The target is an S-protein homolog from Ranunculaceae.

Target sequence: MGFGFSSNKIHGSKLTQLLLVAVMFLLWECSSVSGQRWISQIKTTVSVWNQLSENSTQHTGLYLHCKSADDDLGPHVLGVGQEFKWKFYVNIWETTLFWCYMAWIDTDGRQVQGSFDVYKAKRDYRKSGYHYCPRYVKRRGIYGNGPEPMFTWAPKE

Starting binder sequence: MKERVIRDENGEIILMLYRGFNLFKVKDKVKLIFEKSPIKATAKSIEDAKKLADKLVEEYEKEKAKQ

In silico complex, binder last:
Amino acid sequence: MGFGFSSNKIHGSKLTQLLLVAVMFLLWECSSVSGQRWISQIKTTVSVWNQLSENSTQHTGLYLHCKSADDDLGPHVLGVGQEFKWKFYVNIWETTLFWCYMAWIDTDGRQVQGSFDVYKAKRDYRKSGYHYCPRYVKRRGIYGNGPEPMFTWAPKE
Amino acid sequence: MKERVIRDENGEIILMLYRGFNLFKVKDKVKLIFEKSPIKATAKSIEDAKKLADKLVEEYEKEKAKQ
């Protein structure tokens, strides 16, 4: 065994091996840190607005409780013109989902409530303005950026 | 006329309409929002919120009558 380790057969290949190890380590770090959990490094914002009285002649409050599989955002009450917003990263599988329970009582006593998927990555992530998703709660329903409601309230029984 | 309350899945009141006030039960308090003007208030319970709403309605009616 008097030969082997000092043969220096690694003169050019030693540098090549070091570069390969460094590249593999860098690829491993990048793969395990940045690319595995979120589809974007920019947070998405959802904002829910109470617009139950557009002309400000009525002050109907909105009960709001939003959740995801991992987070409970707790109950909130919004006066007309107030917002509740939160920020999050969208996961790499585009399965990020927030749903909100909403409830209000109209001035005539009509009870209105429902649960709606206010953010759904498979629906919302690839649309225009995908980093900011406003949701406007109105008497006819819940609106996004379009002229028609995304969701409507259930009919009165 | 149907009952003017909304309850959670456990039957607990989360929202009630009382004398023009929306009474919202949120955790350990009740928030009051008046339908006819930008009056807002907070109480410790539904019972206390109703008493407060009665006082505020009386004050509102007195101020309204001056106009």

All structures and binding changes here are computed rather than measured, and each outcome reflects how a model judges the variant's interface.

## Variant 1

With p.Val26Ala + p.Ile33Arg in the binder, the predicted effect is strongly negative. In the parent, loop residue Val26 rests on target Pro75, while strand residue Ile33 grazes target His59, Gly61 and Val77 to Gly79. The variant cannot be placed reliably. Shrinking one hydrophobic side chain and replacing another with a long, charged one could each be responsible.

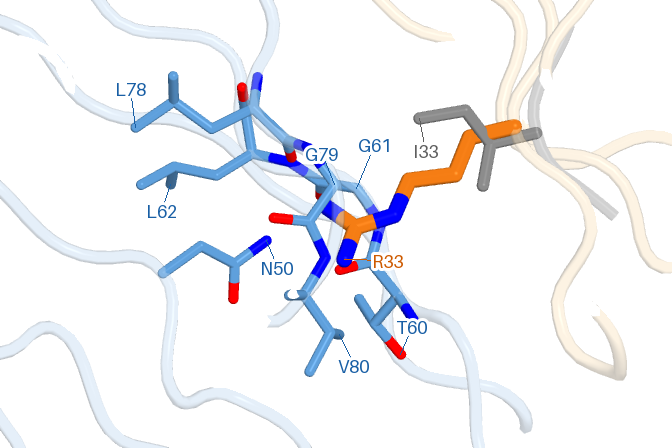
The p.Ile33Arg mutation, overlaid on the parent's pose near target Gly61, Leu78 and Gly79, with the old side chain gray, the new one orange and target residues blue. Throughout, dashed lines are the polar contacts of just the one model drawn; a bond that most other predictions lack is treated as absent in the text.

## Variant 2

The predicted effect of p.Val5Arg + p.Phe34Tyr is negative. Binder position 5 keeps its hydrogen bond to target Gln111, which uses the binder's backbone and needs no particular side chain. Phe34 only brushes target His59, and Tyr34 makes no stable contact. These small differences leave the decline largely unexplained.

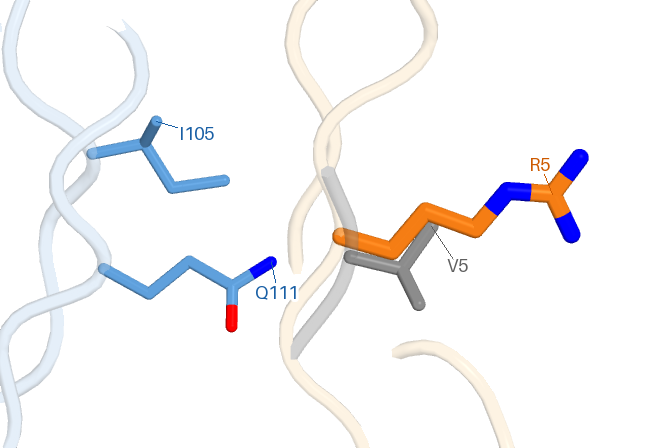
The p.Val5Arg mutation beside target Ile105 and Gln111.

## Variant 3

For p.Phe24Ile + p.Lys40Asn, the predicted effect is about neutral, and the parent is kept. Binder Phe24 lies against target Gly61, Leu62, Tyr63 and Val77; the smaller isoleucine misses Leu62. Asn40 loses lysine's faint contact with target Gln82. New packing of binder Leu15 on target Ala103, and binder Val26 on target Val77, may compensate.

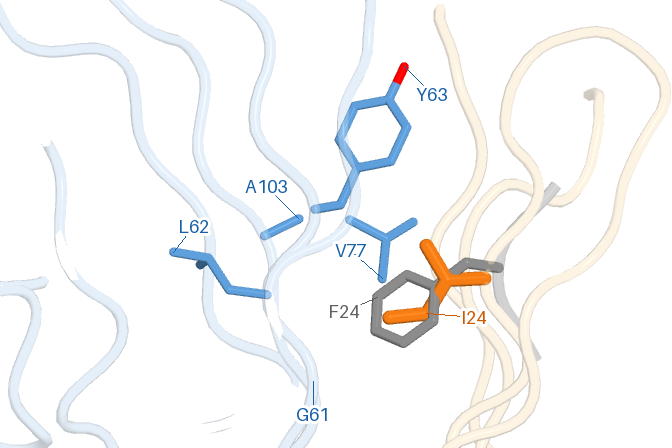
The p.Phe24Ile mutation among target Gly61, Leu62, Tyr63 and Val77.

## Variant 4

Combining p.Ile14Glu + p.Ile33Ala has a large negative predicted effect, and no dependable pose emerges. Binder Ile14 sits against target Tyr63 and Tyr101, whose rings should suit a hydrocarbon better than a carboxylate. Alanine also removes most of the side chain at binder position 33, so either change could matter.

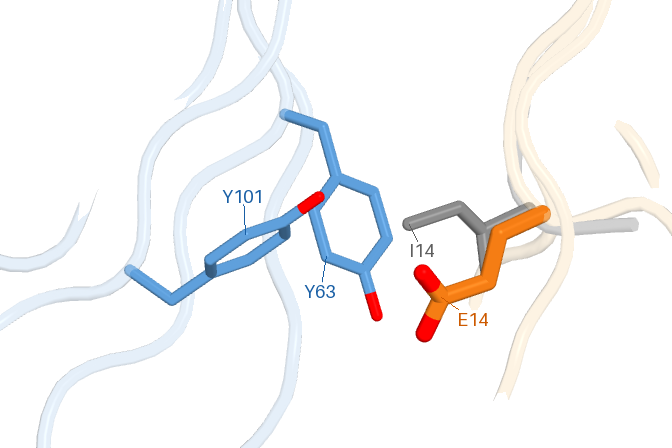
The p.Ile14Glu mutation, overlaid on the parent's pose beside target Tyr63 and Tyr101.

## Variant 5

The pair p.Ile33Gly + p.Phe34Leu gives a strongly negative predicted effect. Both original side chains touch the target only lightly, yet the variant's placement becomes uncertain. Glycine tends to destabilize strands, so the cost may lie in the binder's own fold. Arginine, alanine and glycine at position 33 all accompany large declines, though always with a second mutation.

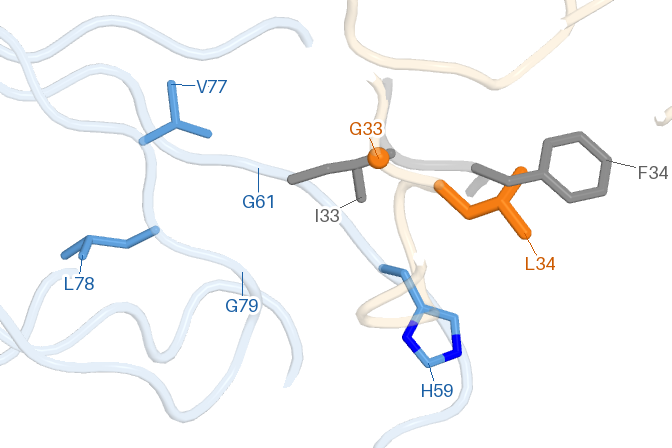
The p.Ile33Gly + p.Phe34Leu mutations, overlaid on the parent's pose near target His59, Gly61 and Val77.

## Variant 6

With p.Ile6Val + p.Leu17Phe, the predicted effect is sharply negative. Binder Ile6 and Leu17, on neighboring strands, both meet target Ile105, and Ile6 also reaches target Ala103 and Gln111. Shortening one while enlarging the other may spoil their joint fit, but the modelled pose is too uncertain to show how.

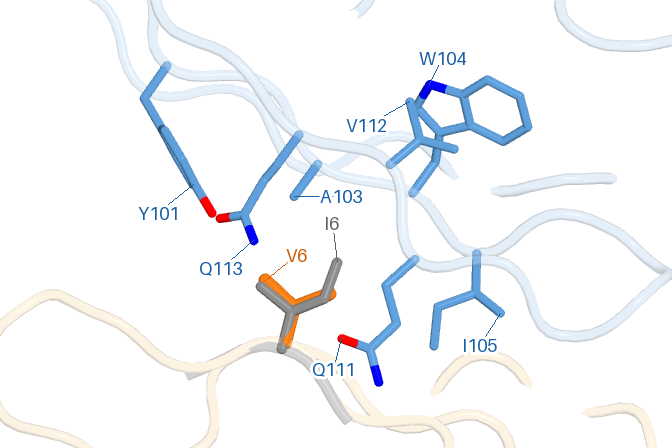
The p.Ile6Val mutation near target Ala103, Ile105 and Gln111.

## Variant 7

The predicted effect of p.Arg4Lys + p.Leu17Phe is negative, again without a trustworthy pose. Binder Arg4 lies against target Gly109, and lysine preserves its charge. Phe17 is common to this variant and the previous one, suggesting, without proving, that a rigid ring fits poorly beside target Ile105.

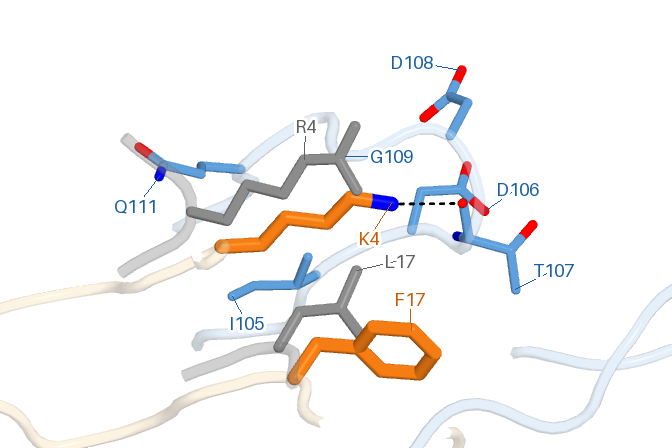
The p.Arg4Lys + p.Leu17Phe mutations near target Ile105 and Gly109.

## Variant 8

For p.Leu15Ile + p.Glu35Gln, the predicted effect is strongly positive, and this variant becomes the parent. Binder Leu15 contacts target Trp104 and Ile105; isoleucine, branched closer to the backbone and well suited to a strand, adds target Tyr63 and Ala103. Loop residue Gln35 retains glutamate's backbone-to-backbone hydrogen bond with target His59 and its packing on target Thr107. Broader hydrophobic packing is a plausible explanation, but removing a negative charge near target Asp106 may also help.

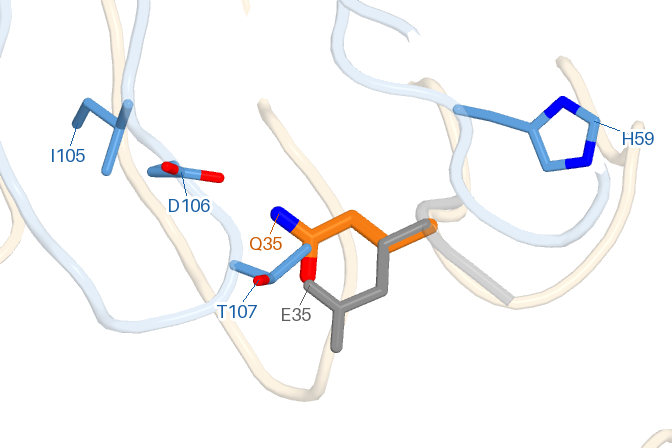
The p.Glu35Gln mutation beside target His59, Ile105, Asp106 and Thr107.

## Variant 9

Introducing p.Ile15Lys + p.Phe24Leu has a large negative predicted effect. The parent's Ile15 and Phe24 both pack against target Tyr63 and the surface around it, whereas the variant finds no convincing pose. Burying lysine's charge in this largely nonpolar patch is probably costly, and leucine covers less area than phenylalanine.

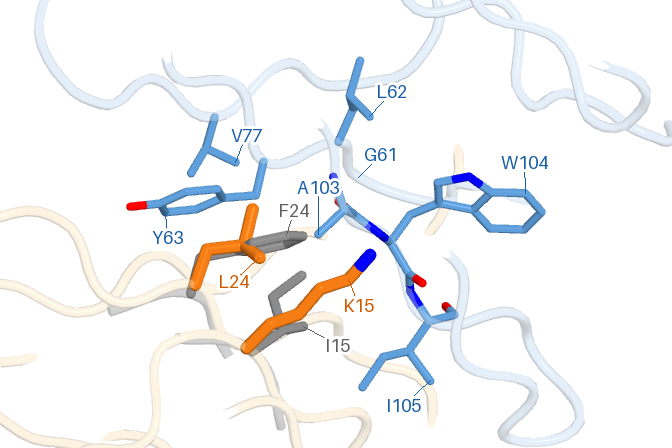
The p.Ile15Lys + p.Phe24Leu mutations, overlaid on the parent's pose near target Tyr63, Val77, Ala103 and Ile105.

## Variant 10

With p.Glu3Arg + p.Phe24Glu, the predicted effect is strongly negative, and the binder's position is unresolved. The first mutation reverses a charge at a loop residue whose backbone bonds to target Gln111. The second puts a carboxylate where a ring covered target Leu62, Tyr63 and Val77. That seems the likelier problem, since a charge there would give up water with no evident partner.

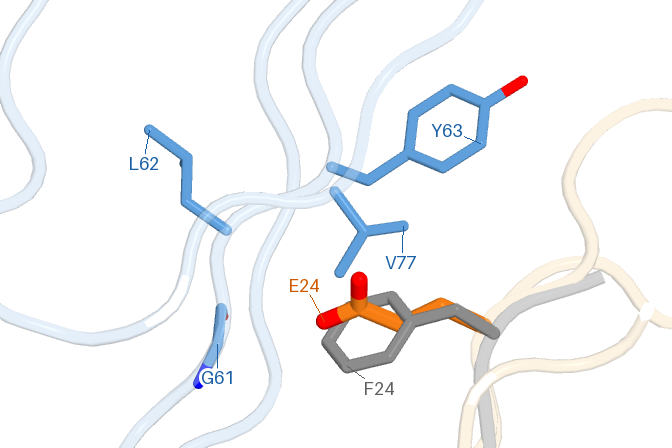
The p.Phe24Glu mutation, overlaid on the parent's pose at target Gly61, Leu62, Tyr63 and Val77.

## Variant 11

The predicted effect of p.Met16Ile + p.Val26Leu is positive, making this the new parent. Binder position 16 only skims target Ile105 before and after. Leu26, longer than valine, keeps target Pro75 and extends to target Val77, while binder Arg4 gains packing on target Ile105. Fuller coverage of nonpolar surface may explain the gain, although isoleucine could also steady its strand.

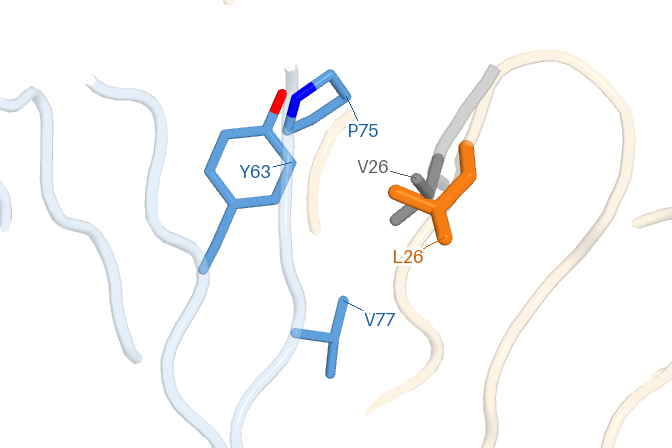
The p.Val26Leu mutation beside target Tyr63, Pro75 and Val77.

## Variant 12

The pair p.Ile6Phe + p.Lys40Ala has a strongly negative predicted effect. Binder Phe6 keeps target Ile105 and Gln111 but loses Ala103, and Ala40 gives up light contacts with target Gly79 and Gln82. The backbone hydrogen bond to target Gln111 moves from binder Val5 to Arg7, and binder Asp8 and Glu9 now meet target Tyr101. Binder Arg4 leaves target Ile105, and binder Ile15 leaves target Tyr63. The bulky ring may be displacing the first strand.

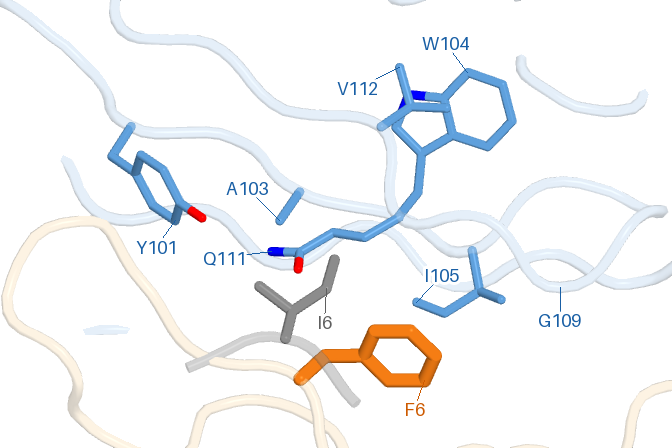
The p.Ile6Phe mutation near target Ala103, Ile105 and Gln111.

## Variant 13

For p.Leu17Glu + p.Phe34Met, the predicted effect is negative. Binder Glu17 only grazes target Ile105, where leucine packed, and position 34 remains marginal at target His59. Binder Arg4 also loses target Ile105, while binder Asn22 shifts its hydrogen bond from the backbone of target Gly61 to that of Ile105. A charged side chain probably covers this hydrophobic residue poorly.

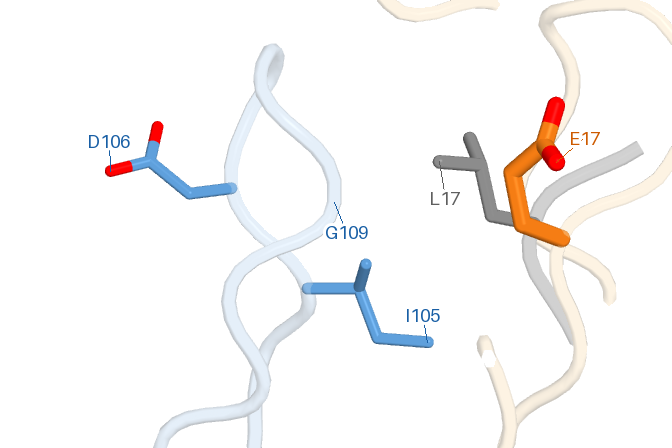
The p.Leu17Glu mutation beside target Ile105, Asp106 and Gly109.

## Variant 14

With p.Phe24Tyr + p.Phe34Glu, the predicted effect is negative. Binder Tyr24 hydrogen-bonds to the backbone of target Gly61 and still packs on Gly61 and Val77, but loses Leu62 and Tyr63. Binder Asn22 loses its bond to target Gly61, and binder Lys31 leaves target Val77. Binder Ile33 gains packing on target His59, and binder Gln35 a bond to the backbone of target Asp106. The new interactions apparently do not repay the losses, though Glu34, still scarcely touching the target, may share the cost.

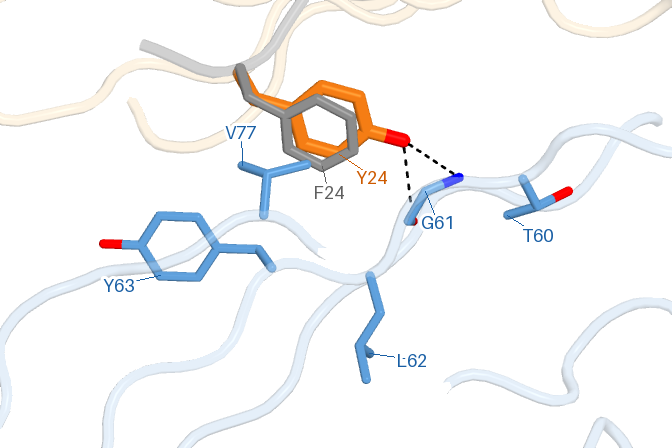
The p.Phe24Tyr mutation among target Gly61, Leu62, Tyr63 and Val77.

## Variant 15

A large negative predicted effect follows p.Ile15Val + p.Leu17His. One carbon shorter, binder Val15 keeps target Ile105 but loses Tyr63, Ala103 and Trp104. The more polar His17 still meets target Ile105, while binder Arg4 loses it. Binder Asn22 switches partners as in variant 13, and binder Glu3 gains a backbone bond to target Gln111. Reduced hydrophobic packing is the likely cause.

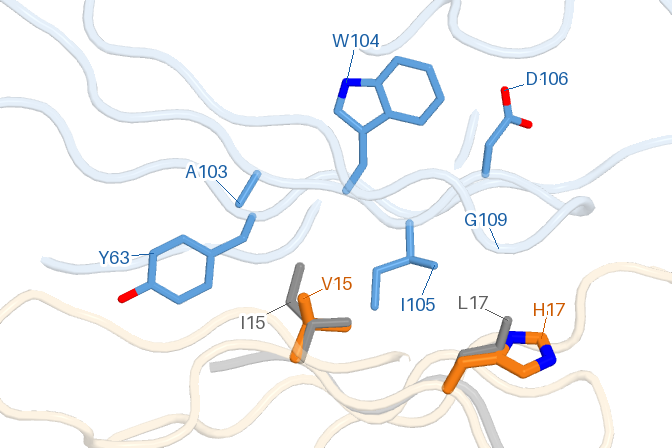
The p.Ile15Val + p.Leu17His mutations near target Tyr63, Ala103, Trp104 and Ile105.

## Variant 16

The predicted effect of p.Phe24Ile + p.Lys31Leu is strongly negative. Binder Ile24 again misses target Leu62, and Leu31 contacts target Val77 as lysine did. Binder Ile6 gains target Trp104, while binder Gln35 loses a hydrogen bond to the backbone of target Ile105. These shifts hardly explain so large a decline. Ile24 appeared in neutral variant 3, so either Leu31 or the changed parent may make the difference.

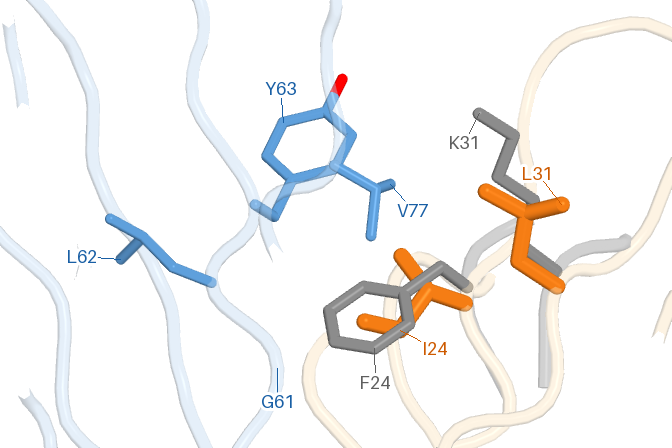
The p.Phe24Ile + p.Lys31Leu mutations near target Gly61, Leu62, Tyr63 and Val77.

## Variant 17

For p.Arg4Ser + p.Ser37Ala, the predicted effect is positive, and both mutations are carried forward. Binder Ser4 preserves arginine's packing on target Ile105 and Gly109, and adds hydrogen bonds to the Gly109 backbone and to Gln111. A short side chain can place a hydroxyl there with little loss of flexibility. Loop position 37 only brushes target His59 either way, so Ser4 is the likelier contributor, though it is not tested alone.

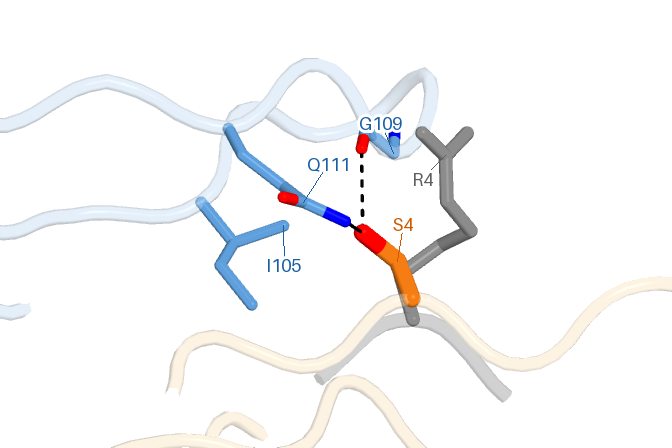
The p.Arg4Ser mutation beside target Ile105, Gly109 and Gln111.

## The resulting design

Variant 17 is the best design overall, with a confidently modelled interface and a large predicted improvement over the start. It carries p.Arg4Ser + p.Leu15Ile + p.Met16Ile + p.Val26Leu + p.Glu35Gln + p.Ser37Ala.

Final binder sequence: MKESVIRDENGEIIIILYRGFNLFKLKDKVKLIFQKAPIKATAKSIEDAKKLADKLVEEYEKEKAKQ

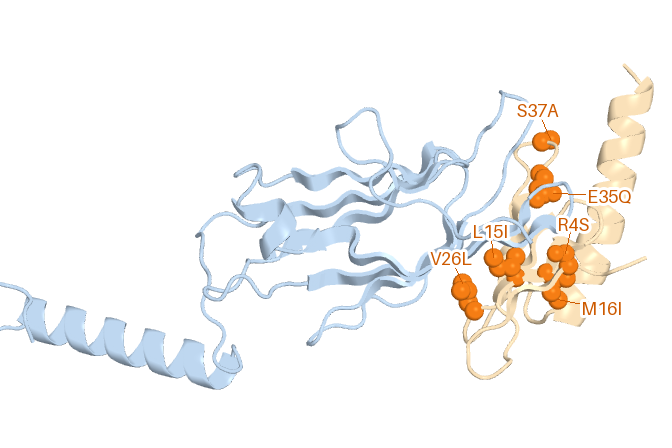
The final complex, with the target pale blue, the binder pale orange and side chains that differ from the start as orange spheres.

The predictions favor closely fitted hydrophobic side chains over two adjoining patches of the target's strands. Target Ala103, Trp104 and Ile105 are covered by binder Ile6, Ile15 and Leu17, with binder Ile14 against target Tyr63 and Tyr101. Target Gly61 to Tyr63, Pro75 and Val77 are covered by binder Phe24 and Leu26, supported by Lys31 and Ile33.

Around these patches, the predictions favor hydrogen bonds: binder Ser4 to target Gly109 and Gln111, Asn22 to target Gly61, Gln35 to target His59 and Ile105, and Lys40 to target Gln82. The binder backbone at position 5 also bonds to target Gln111.

The changes to avoid are charges at binder positions 14, 15, 17 and 24, rings at 6 and 17, shorter side chains at 6, 15 and 26, and replacement of Ile33 or Phe34 despite their light contacts. Because every mutation is tested in a pair, each of these preferences remains an inference.